Student: The target is a DUF6431 domain-containing protein from Bacillota: MIKIHDFGIGLVEYGERGKKNDFPLFDECPNCKCLAHGNLHRNGYYWRYGITEEETSYIPICRLRCLGCKVNISILPDFLIPYFQHTVKTVLDRVNQILQNKRVNGSRQLLRFYLCRYLKCINWIHTFFISLGEISGKSGDIKKEAIKYMKMIHDFGESPFLRRSQGHLAKYLMAN

The starting minibinder is: QREIEITEDEMELYKELIAFLFWQENGDDLADPEEIFRYYFRRGDDGSIYVYLVRRIERYLKEQ

Co-folded model of the target and the binder:
């Protein structure tokens, strides 16, 4: 299981702090909701990349183990999309530049992968904003909708959007 | 198990795609990206790079 958490810092500072980041304490297991005391324990770290236009950082992801439901829980910073090495801002900025017919960094095949994943999740994004009462309708023009939701996510904030949308239809942004 | 030589453009995609598929199936708490890369890729004696588990990648790309 992945729990998206607001560390209050960006990739560079998170990488500099490493294992000294302020990892959250929970009162309940994020998965099964059992009492954390006696059940939810630190279970080490795994290391992964976070990648932006400017840099690559090698960062630790804190792991918890719940004895109640016997799952591992990864505490993922809210600047990362689950399953992606590039940050949410980097991925969405690249997709937005494609939608605006601008020149974009990255290989042609990688950019096509990002665009395809984003377009496939438009209905998921739509239903999320409907659930917040933000919109009432949807056009049949996928490109117009894609541009509209990109602006709405930007105005919401990419990291806040990842945190608020986690658990929506049991999926993550661009990961269906 | 299948080995193919890949281009730099394919390498950029495959790095992200292999991590995506591995973590989506197994959870992102199982391996670091260097381990995932070494699991799917080997360097040949001539410096070329081969993909061992191509079938999953090909299936995913066909569905795009």
């Amino acid at each position: 299981m992945i729990k998206i958490h607001d560390f209050g810092i960006g990739l560079v500072e998170y990488g500099e702090r490493g294992k000294k980041n302020d990892f959250p304490l929970f009162d309940e297991c994020p998965n099964c909701k059992c009492l954390a005391h006696g059940n939810l324990h630190r279970n080490g770290y795994y290391w992964r990349y976070g990648i932006t236009e400017e840099e690559t950082s090698y960062i630790p992801i804190c792991r918890l183990r719940c004895l109640g439901c016997k799952v591992n829980i990864s505490i993922l910073p809210d600047f990362l999309i689950p399953y992606f090495q590039h940050t949410v801002k980097t991925v969405l900025d690249r997709v937005n530049q494609i939608l605006q017919n601008k020149r974009v960094n990255g290989s042609r095949q990688l950019l096509r992968f990002y665009l395809c994943r984003y377009l496939k999740c438009i209905n998921w994004i739509h239903t999320f904003f409907i659930s917040l009462g933000e919109i009432s309708g949807k056009s049949g023009d996928i490109k117009k909708e894609a541009i509209k939701y990109m602006k709405m996510i930007h105005d919401f904030g990419e990291s806040p959007f990842l945190r608020r949308s986690q658990g929506h239809l049991a999926k993550y942004l661009m990961a269906n | 198990q299948r080995e193919i030589e890949i281009t730099e453009d394919e390498m950029e995609l495959y790095k992200e795609l292999i991590a995506f598929l591995f973590w989506q199936e197994n959870g992102d708490d199982l391996a670091d990206p260097e381990e995932i890369f070494r699991y799917y890729f080997r360097r040949g004696d001539d410096g070329s790079i081969y993909v061992y588990l191509v079938r999953r990648i090909e299936r995913y790309l066909k569905e795009q």

Tutor: All structures and binding effects here are computed estimates, untested by experiment.

Student: What do L13F, W23F, E34M and Q64N do to target engagement? Binder L13 rests on target Q109, L110 and F113, and W23 on target R48, Y83 and Q85. E34 hydrogen-bonds to target Y49, and Q64 grazes target C116 and K120.

Tutor: Much stronger engagement is predicted, so this variant becomes the template for further changes. F13 keeps the same partners, F23 retains only target Y83, M34 lies against target R48 and Y49, and N64 hydrogen-bonds to target K120. The larger ring at 13 may fill its patch better, though no change can be credited alone.

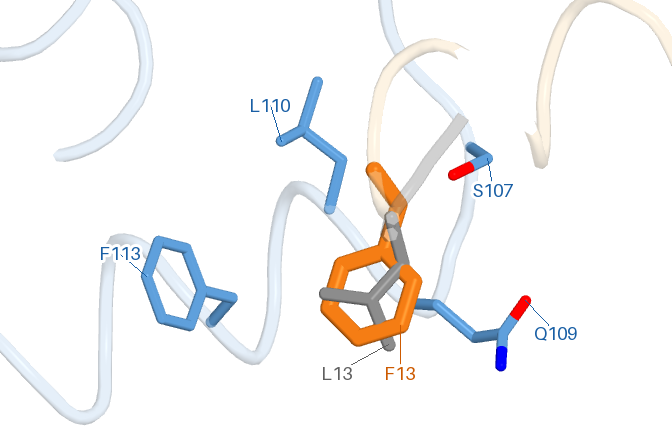
L13F beside target Q109, L110 and F113, with the old side chain gray, the new one orange and target residues blue. These views use one predicted model apiece and draw its polar contacts as dashes; the text counts only contacts that most of the models share.

Student: Is the F20L, P33S variant a better binder than the template? F20 nestles against target F113, R117 and A175, and P33 against target Y46.

Tutor: No, it is predicted to be far poorer, with no reliable bound arrangement. Leucine may be too small to replace the ring, and serine may loosen the binder's second helix.

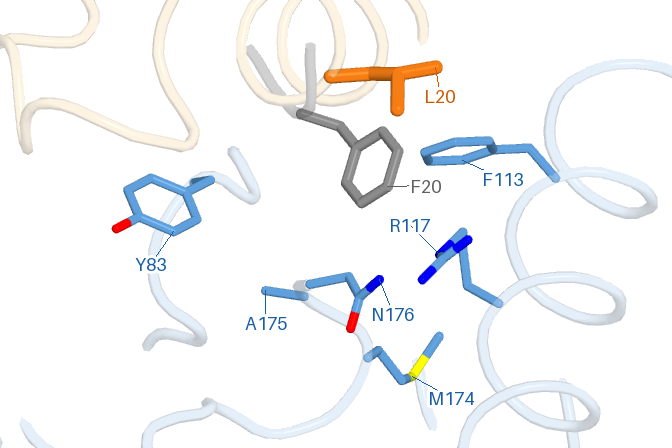
F20L, overlaid on the template's pose, near target F113, R117 and A175.

Student: What is the expected effect of A31D with R56A? Loop residue A31 brushes target Y46 and R63, while R56, in the third helix, has no lasting target contact.

Tutor: They are expected to diminish binding greatly. The variant cannot be placed with confidence, and the slight contacts of the old residues do not explain why.

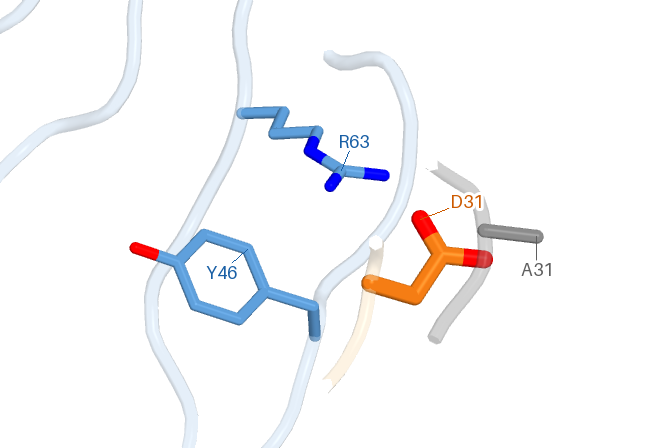
A31D, overlaid on the template's pose, near target Y46 and R63.

Student: Do E16L, L17F, L30P and P33A tend to improve or spoil binding? E16 hydrogen-bonds to target Q85, H86 and Y114, and the L30 backbone to target R63. L17 touches target F113, and P33 target Y46.

Tutor: In the predictions they spoil it badly, leaving no dependable complex. One plausible cause is that leucine's side chain cannot form the hydrogen bonds made at 16.

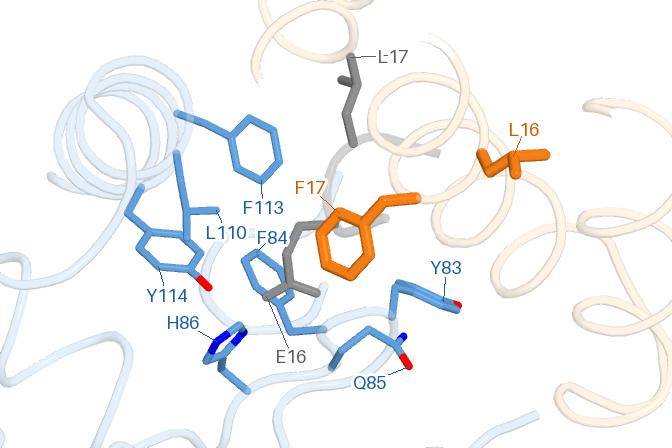
E16L and L17F, overlaid on the template's pose, near target Q85, H86, F113 and Y114.

Student: How does E10R, E12F, Y14R, D28Y rank against the template? E10 and Y14 skim target Q109, E12 bonds to target H86 and R94, and D28 to target M1 and N72.

Tutor: Far below it in predicted binding, with the placement uncertain. Removing acids and adding arginines probably suits this arginine-rich site poorly, and phenylalanine cannot keep the salt bridge to target R94.

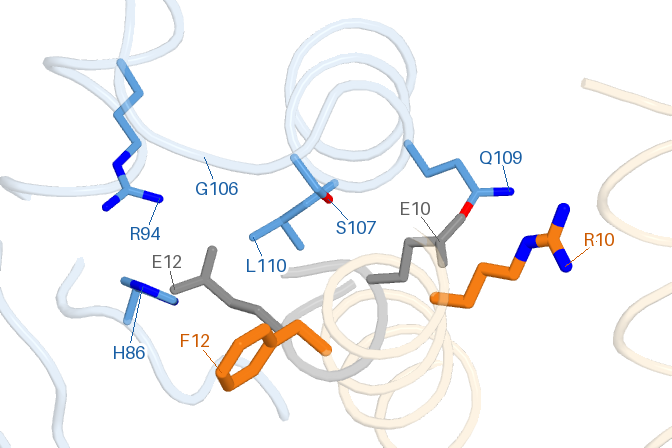
E12F and E10R near target H86, R94, S107 and Q109.

Student: Does E16D with F22A weaken or strengthen binding? Besides its hydrogen bonds, E16 lies against target F84, L110 and F113. F22 makes no consistent target contact.

Tutor: It greatly weakens modelled binding. D16 keeps only the bond to target Y114, and the binder's loop loses backbone bonds to target R63 and N72. The shorter acid may reach poorly in this setting, or losing F22 may unsettle the binder's fold.

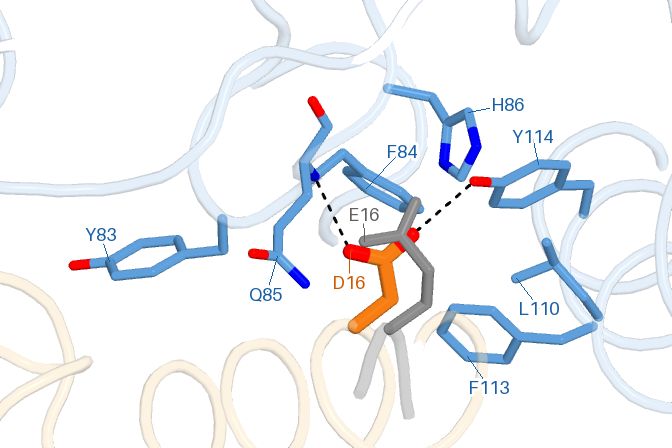
E16D near target Q85, H86 and Y114.

Student: What does E16D with P33Q do to engagement? E16 has those same partners, and P33 leans on target Y46.

Tutor: Stronger engagement is predicted, and this becomes the template. D16 now hydrogen-bonds to target Q85, H86 and Y114. Q33 bonds to target R48 and Q85 and to the backbone of target W47 and Y49. Unlike proline, glutamine has a backbone NH and a polar side chain, which may anchor the binder along this target strand and help the shorter acid fit.

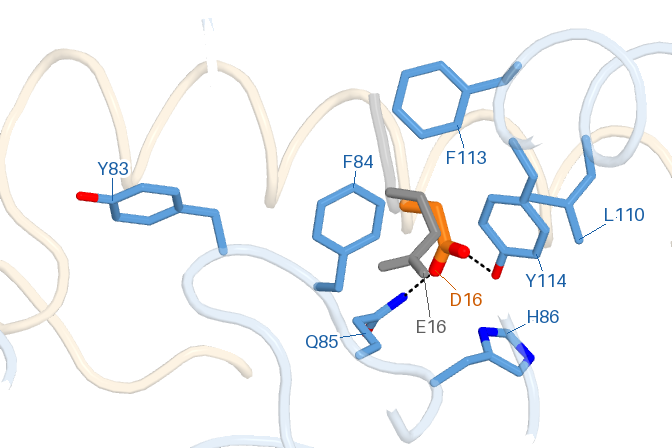
E16D among target Q85, H86, L110 and Y114.

Student: Is D29S with Q33A a better binder? D29 forms a salt bridge with target R63 and a hydrogen bond with target N72, while Q33 holds the strand you described.

Tutor: No, it is computed to be much poorer, and its position is unresolved. Serine lacks the charge and alanine the side-chain amide, so both attachments probably suffer.

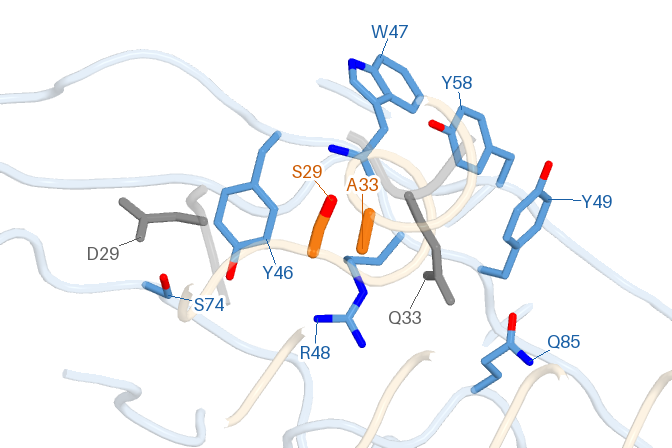
Q33A and D29S, overlaid on the template's pose, near target Y46, W47, R48 and Y49.

Student: What should I expect from D16E, D29E, Q33P and V51A? D16 bonds to target Q85, H86 and Y114, D29 to target R63, and Q33 to target W47 through Y49. V51 has no regular target partner.

Tutor: Binding is expected to diminish sharply, and no trustworthy complex emerges. Proline cannot reproduce glutamine's bonding, but an earlier template carries both E16 and P33, so the other changes may contribute.

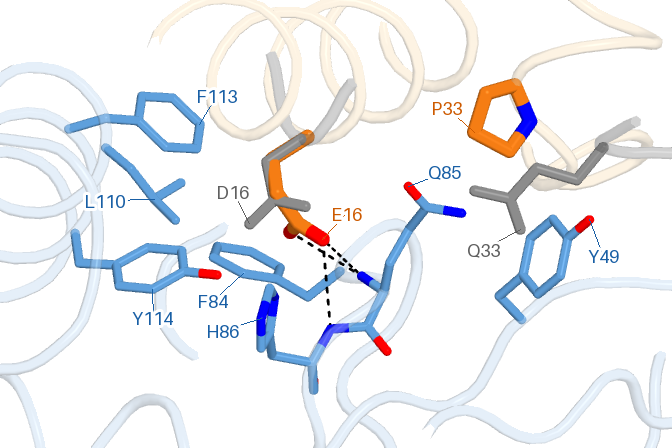
D16E and Q33P near target Y49, Q85, H86 and Y114.

Student: Do E10N, D16E, Q24F and R56H improve or spoil binding? E10 grazes target Q109, D16 has its polar partners, and Q24 touches target Y83 and bonds to the backbone of target N176. R56 has no stable target contact.

Tutor: They are predicted to spoil it severely. E16 regains its earlier contacts, N10 still grazes target Q109, and H56 finds no partner. F24 meets target Y83 and A175 without a hydrogen bond, and binder F20 loses its backbone bond to target Y83. Those missing bonds may be the cost.

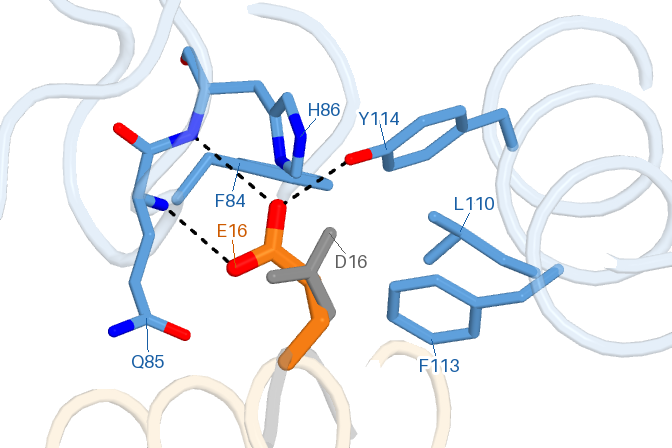
D16E near target F84, Q85, H86 and Y114.

Student: Where does F23D with Q33T rank? F23 lies against target R48, which Q33 also bonds to.

Tutor: Far below the template in computed binding, without a convincing placement. An acid near arginine might look attractive, but it sacrifices the ring's broad surface, and threonine is probably too short to match glutamine's reach.

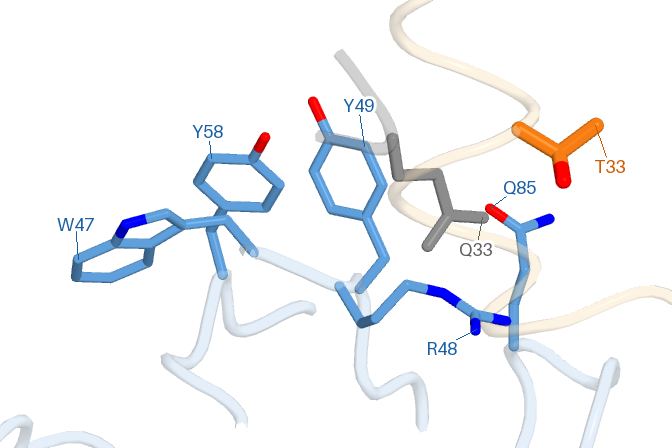
Q33T, overlaid on the template's pose, near target W47, R48, Y49 and Q85.

Student: Does F23Y with Q33P weaken or strengthen binding? These replace the same neighbours of target R48.

Tutor: It weakens predicted binding greatly. Y23 sits against target Y83, and P33 merely touches target R48, with glutamine's hydrogen bonds gone. Binder F20 also loses its bond to target Y83 and contact with target F84 and A175. Releasing the strand may shift the first helix, although tyrosine could contribute.

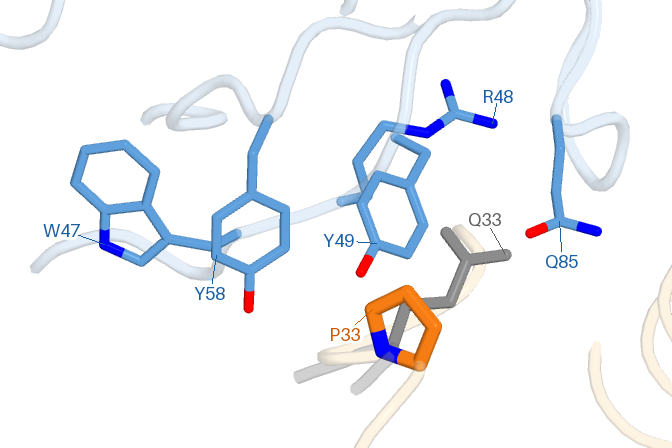
Q33P near target W47, R48, Y49 and Q85.

Student: What do F13Y, F20D, D28T and D29Q do to engagement? F13 and F20 both contact target F113, while D28 and D29 form salt bridges with target R48 and R63, respectively.

Tutor: Much weaker engagement is predicted, with no clear binding mode. Putting a charge at 20 beside the target's aromatic rings is probably costly, as is neutralizing both loop acids.

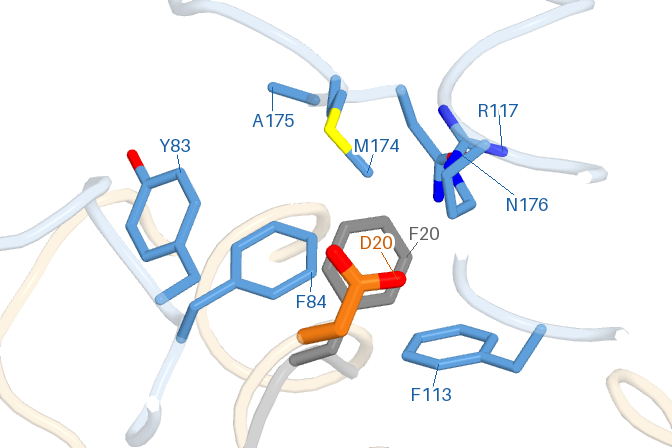
F20D, overlaid on the template's pose, near target Y83, F84, F113 and R117.

Student: Is E12K, K15G, F23V, F37I a better binder? E12 pairs with target R94, K15 brushes target Q85, F23 meets target R48, and F37 rests on target Y49 and Q85.

Tutor: No, it is predicted to be far poorer, and its contacts are too uncertain to read. Lysine may repel target R94, glycine may destabilize the helix, and the smaller side chains replacing the rings offer less surface.

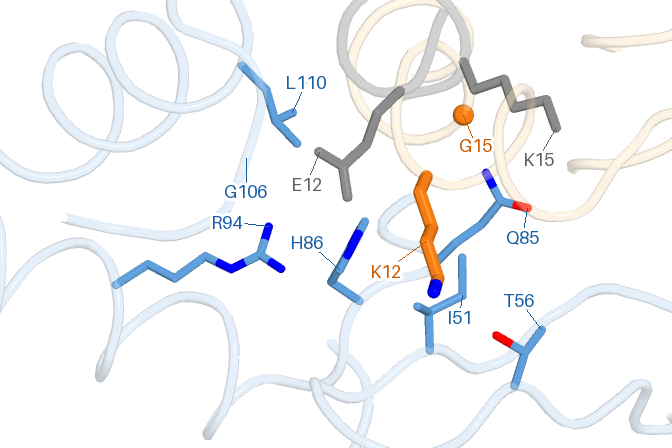
E12K and K15G near target Q85, H86 and R94.

Student: What is the expected effect of D16N with D29S? D16 bonds to target Q85, H86 and Y114, and D29 to target R63 and N72.

Tutor: They are expected to diminish binding. N16 keeps target Q85 and Y114 but loses H86, and S29 only skims target R63. The salt bridge from binder D28 to target R48 also disappears. Negative charge seems useful at one or both changed positions.

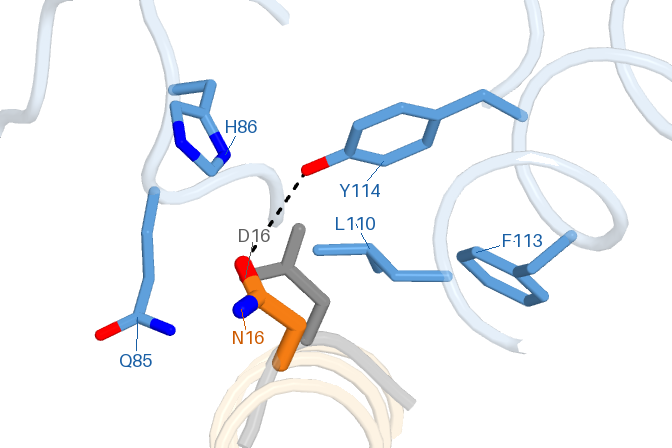
D16N near target Q85, H86 and Y114.

Student: Do F13L, Y14E, A19M and Y60D improve or spoil binding? F13 and Y60 lean on target F113, Y14 grazes target Q109, and A19 lightly meets target Y83 and Q85.

Tutor: They spoil modelled binding badly, and the binder finds no settled position. Less aromatic cover around target F113 may be responsible, or methionine may crowd the space at 19.

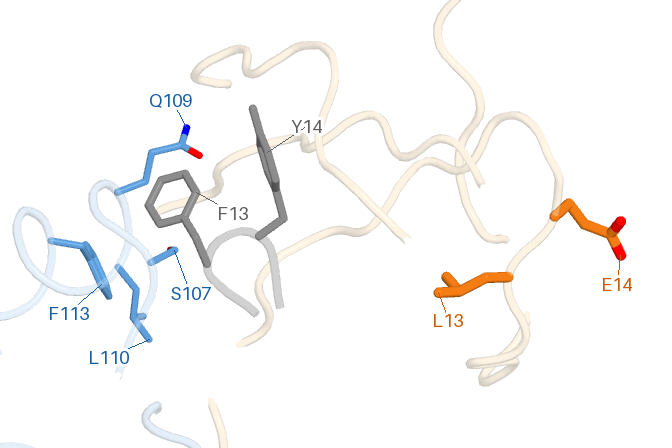
F13L and Y14E, overlaid on the template's pose, near target Q109, L110 and F113.

Student: How does L17I, F20M, Q24Y, N64V rank? L17 touches target F113, and F20 spans target F84, F113, R117 and A175. Q24 bonds to target N176, and N64 to target K120.

Tutor: Far below the template in predicted binding. I17 retains target F113, and M20 contacts the target's aromatic residues but loses R117 and A175. The hydrogen bonds from binder positions 20, 24 and 64 vanish, which probably outweighs a new one between binder Y60 and target R117.

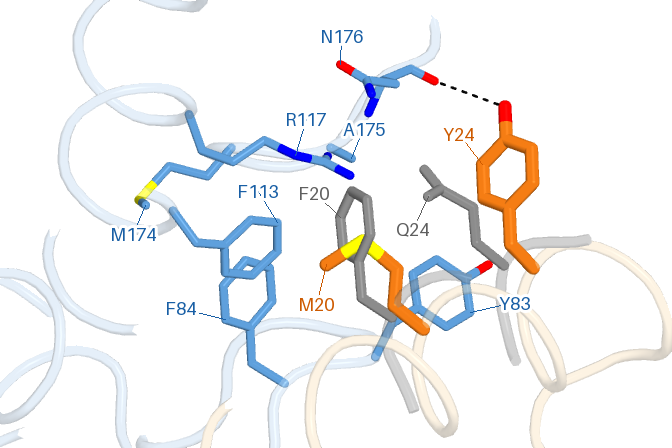
F20M and Q24Y near target Y83, F113, R117 and N176.

Student: Does D16R with Y60V weaken or strengthen binding? D16 bonds to target Q85, H86 and Y114, and Y60 rests on target F113.

Tutor: It weakens computed binding. R16 reaches target I51 but keeps only the hydrogen bond to target Q85. V60 still touches target F113, while binder F13 loses that contact. The long, positive arginine may fit an acid's site poorly.

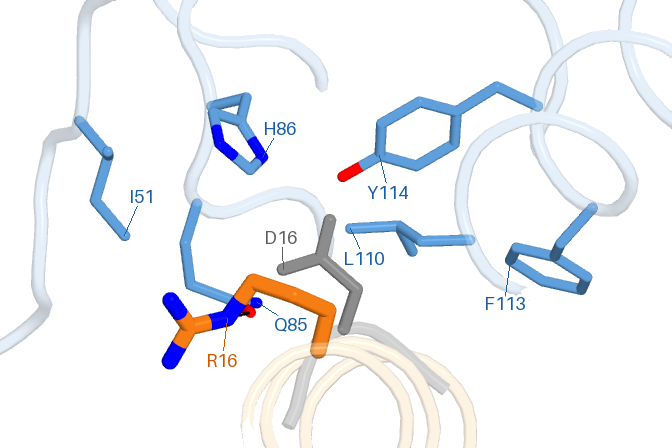
D16R near target I51, Q85, H86 and Y114.

Student: What does F13M with D32N do to engagement? F13 covers target Q109, L110 and F113, and D32 bonds to the backbone of target W47.

Tutor: Weaker engagement is predicted. M13 keeps target L110 but shifts toward target R94, N105, G106 and Y114. N32 only brushes target W47 and Y58, and binder D16 loses its bond to target Q85. Flexible methionine may position the helix less well, though the lost bond at 32 could also matter.

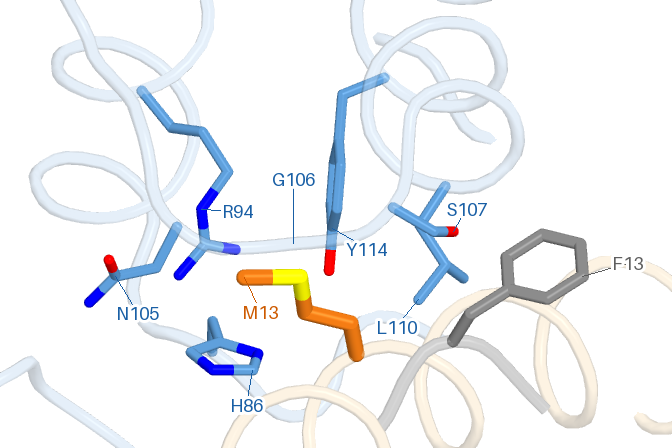
F13M near target R94, N105, G106, L110 and Y114.

Student: Which design comes out best overall?

Tutor: The one carrying L13F, E16D, W23F, P33Q, E34M and Q64N. It is predicted to bind far better than the start, and its modelled interface is confident: QREIEITEDEMEFYKDLIAFLFFQENGDDLADQMEIFRYYFRRGDDGSIYVYLVRRIERYLKEN

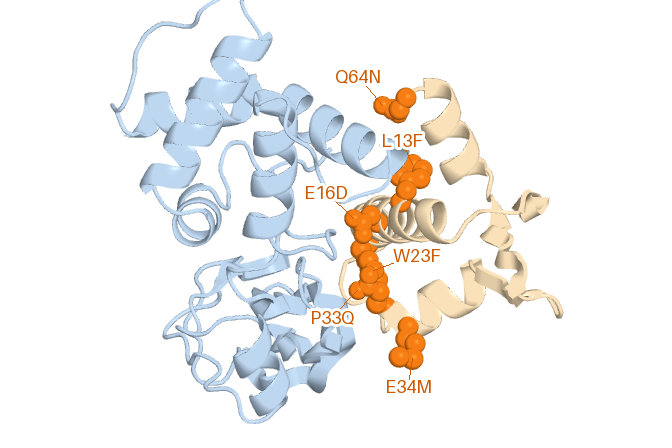
The whole final complex, with the target pale blue, the binder pale orange and side chains that differ from the start as orange spheres.

Student: What does this target want from a binder?

Tutor: Every variant combines changes, so preferences at single positions are inferences. The predictions favor a hydrophobic face around target F113, made from binder F13, L17, F20 and Y60. Beside it, they favor E12 paired with target R94, and an acid at 16 bonding to target Q85, H86 and Y114. Aspartate serves there when accompanied by Q33.

They also favor a second attachment, with binder D32 and Q33 bonding along the target strand from W47 to Y49, and F23 and F37 lying against it. The loop acids D28 and D29 meet target R48 and R63. Amide side chains at binder 24 and 64 add hydrogen bonds to target N176 and K120.

The predictions argue against variants that replace the rings at binder 13 or 20, neutralize or reverse the interface acids, put an aromatic residue at 24, or give up glutamine at 33.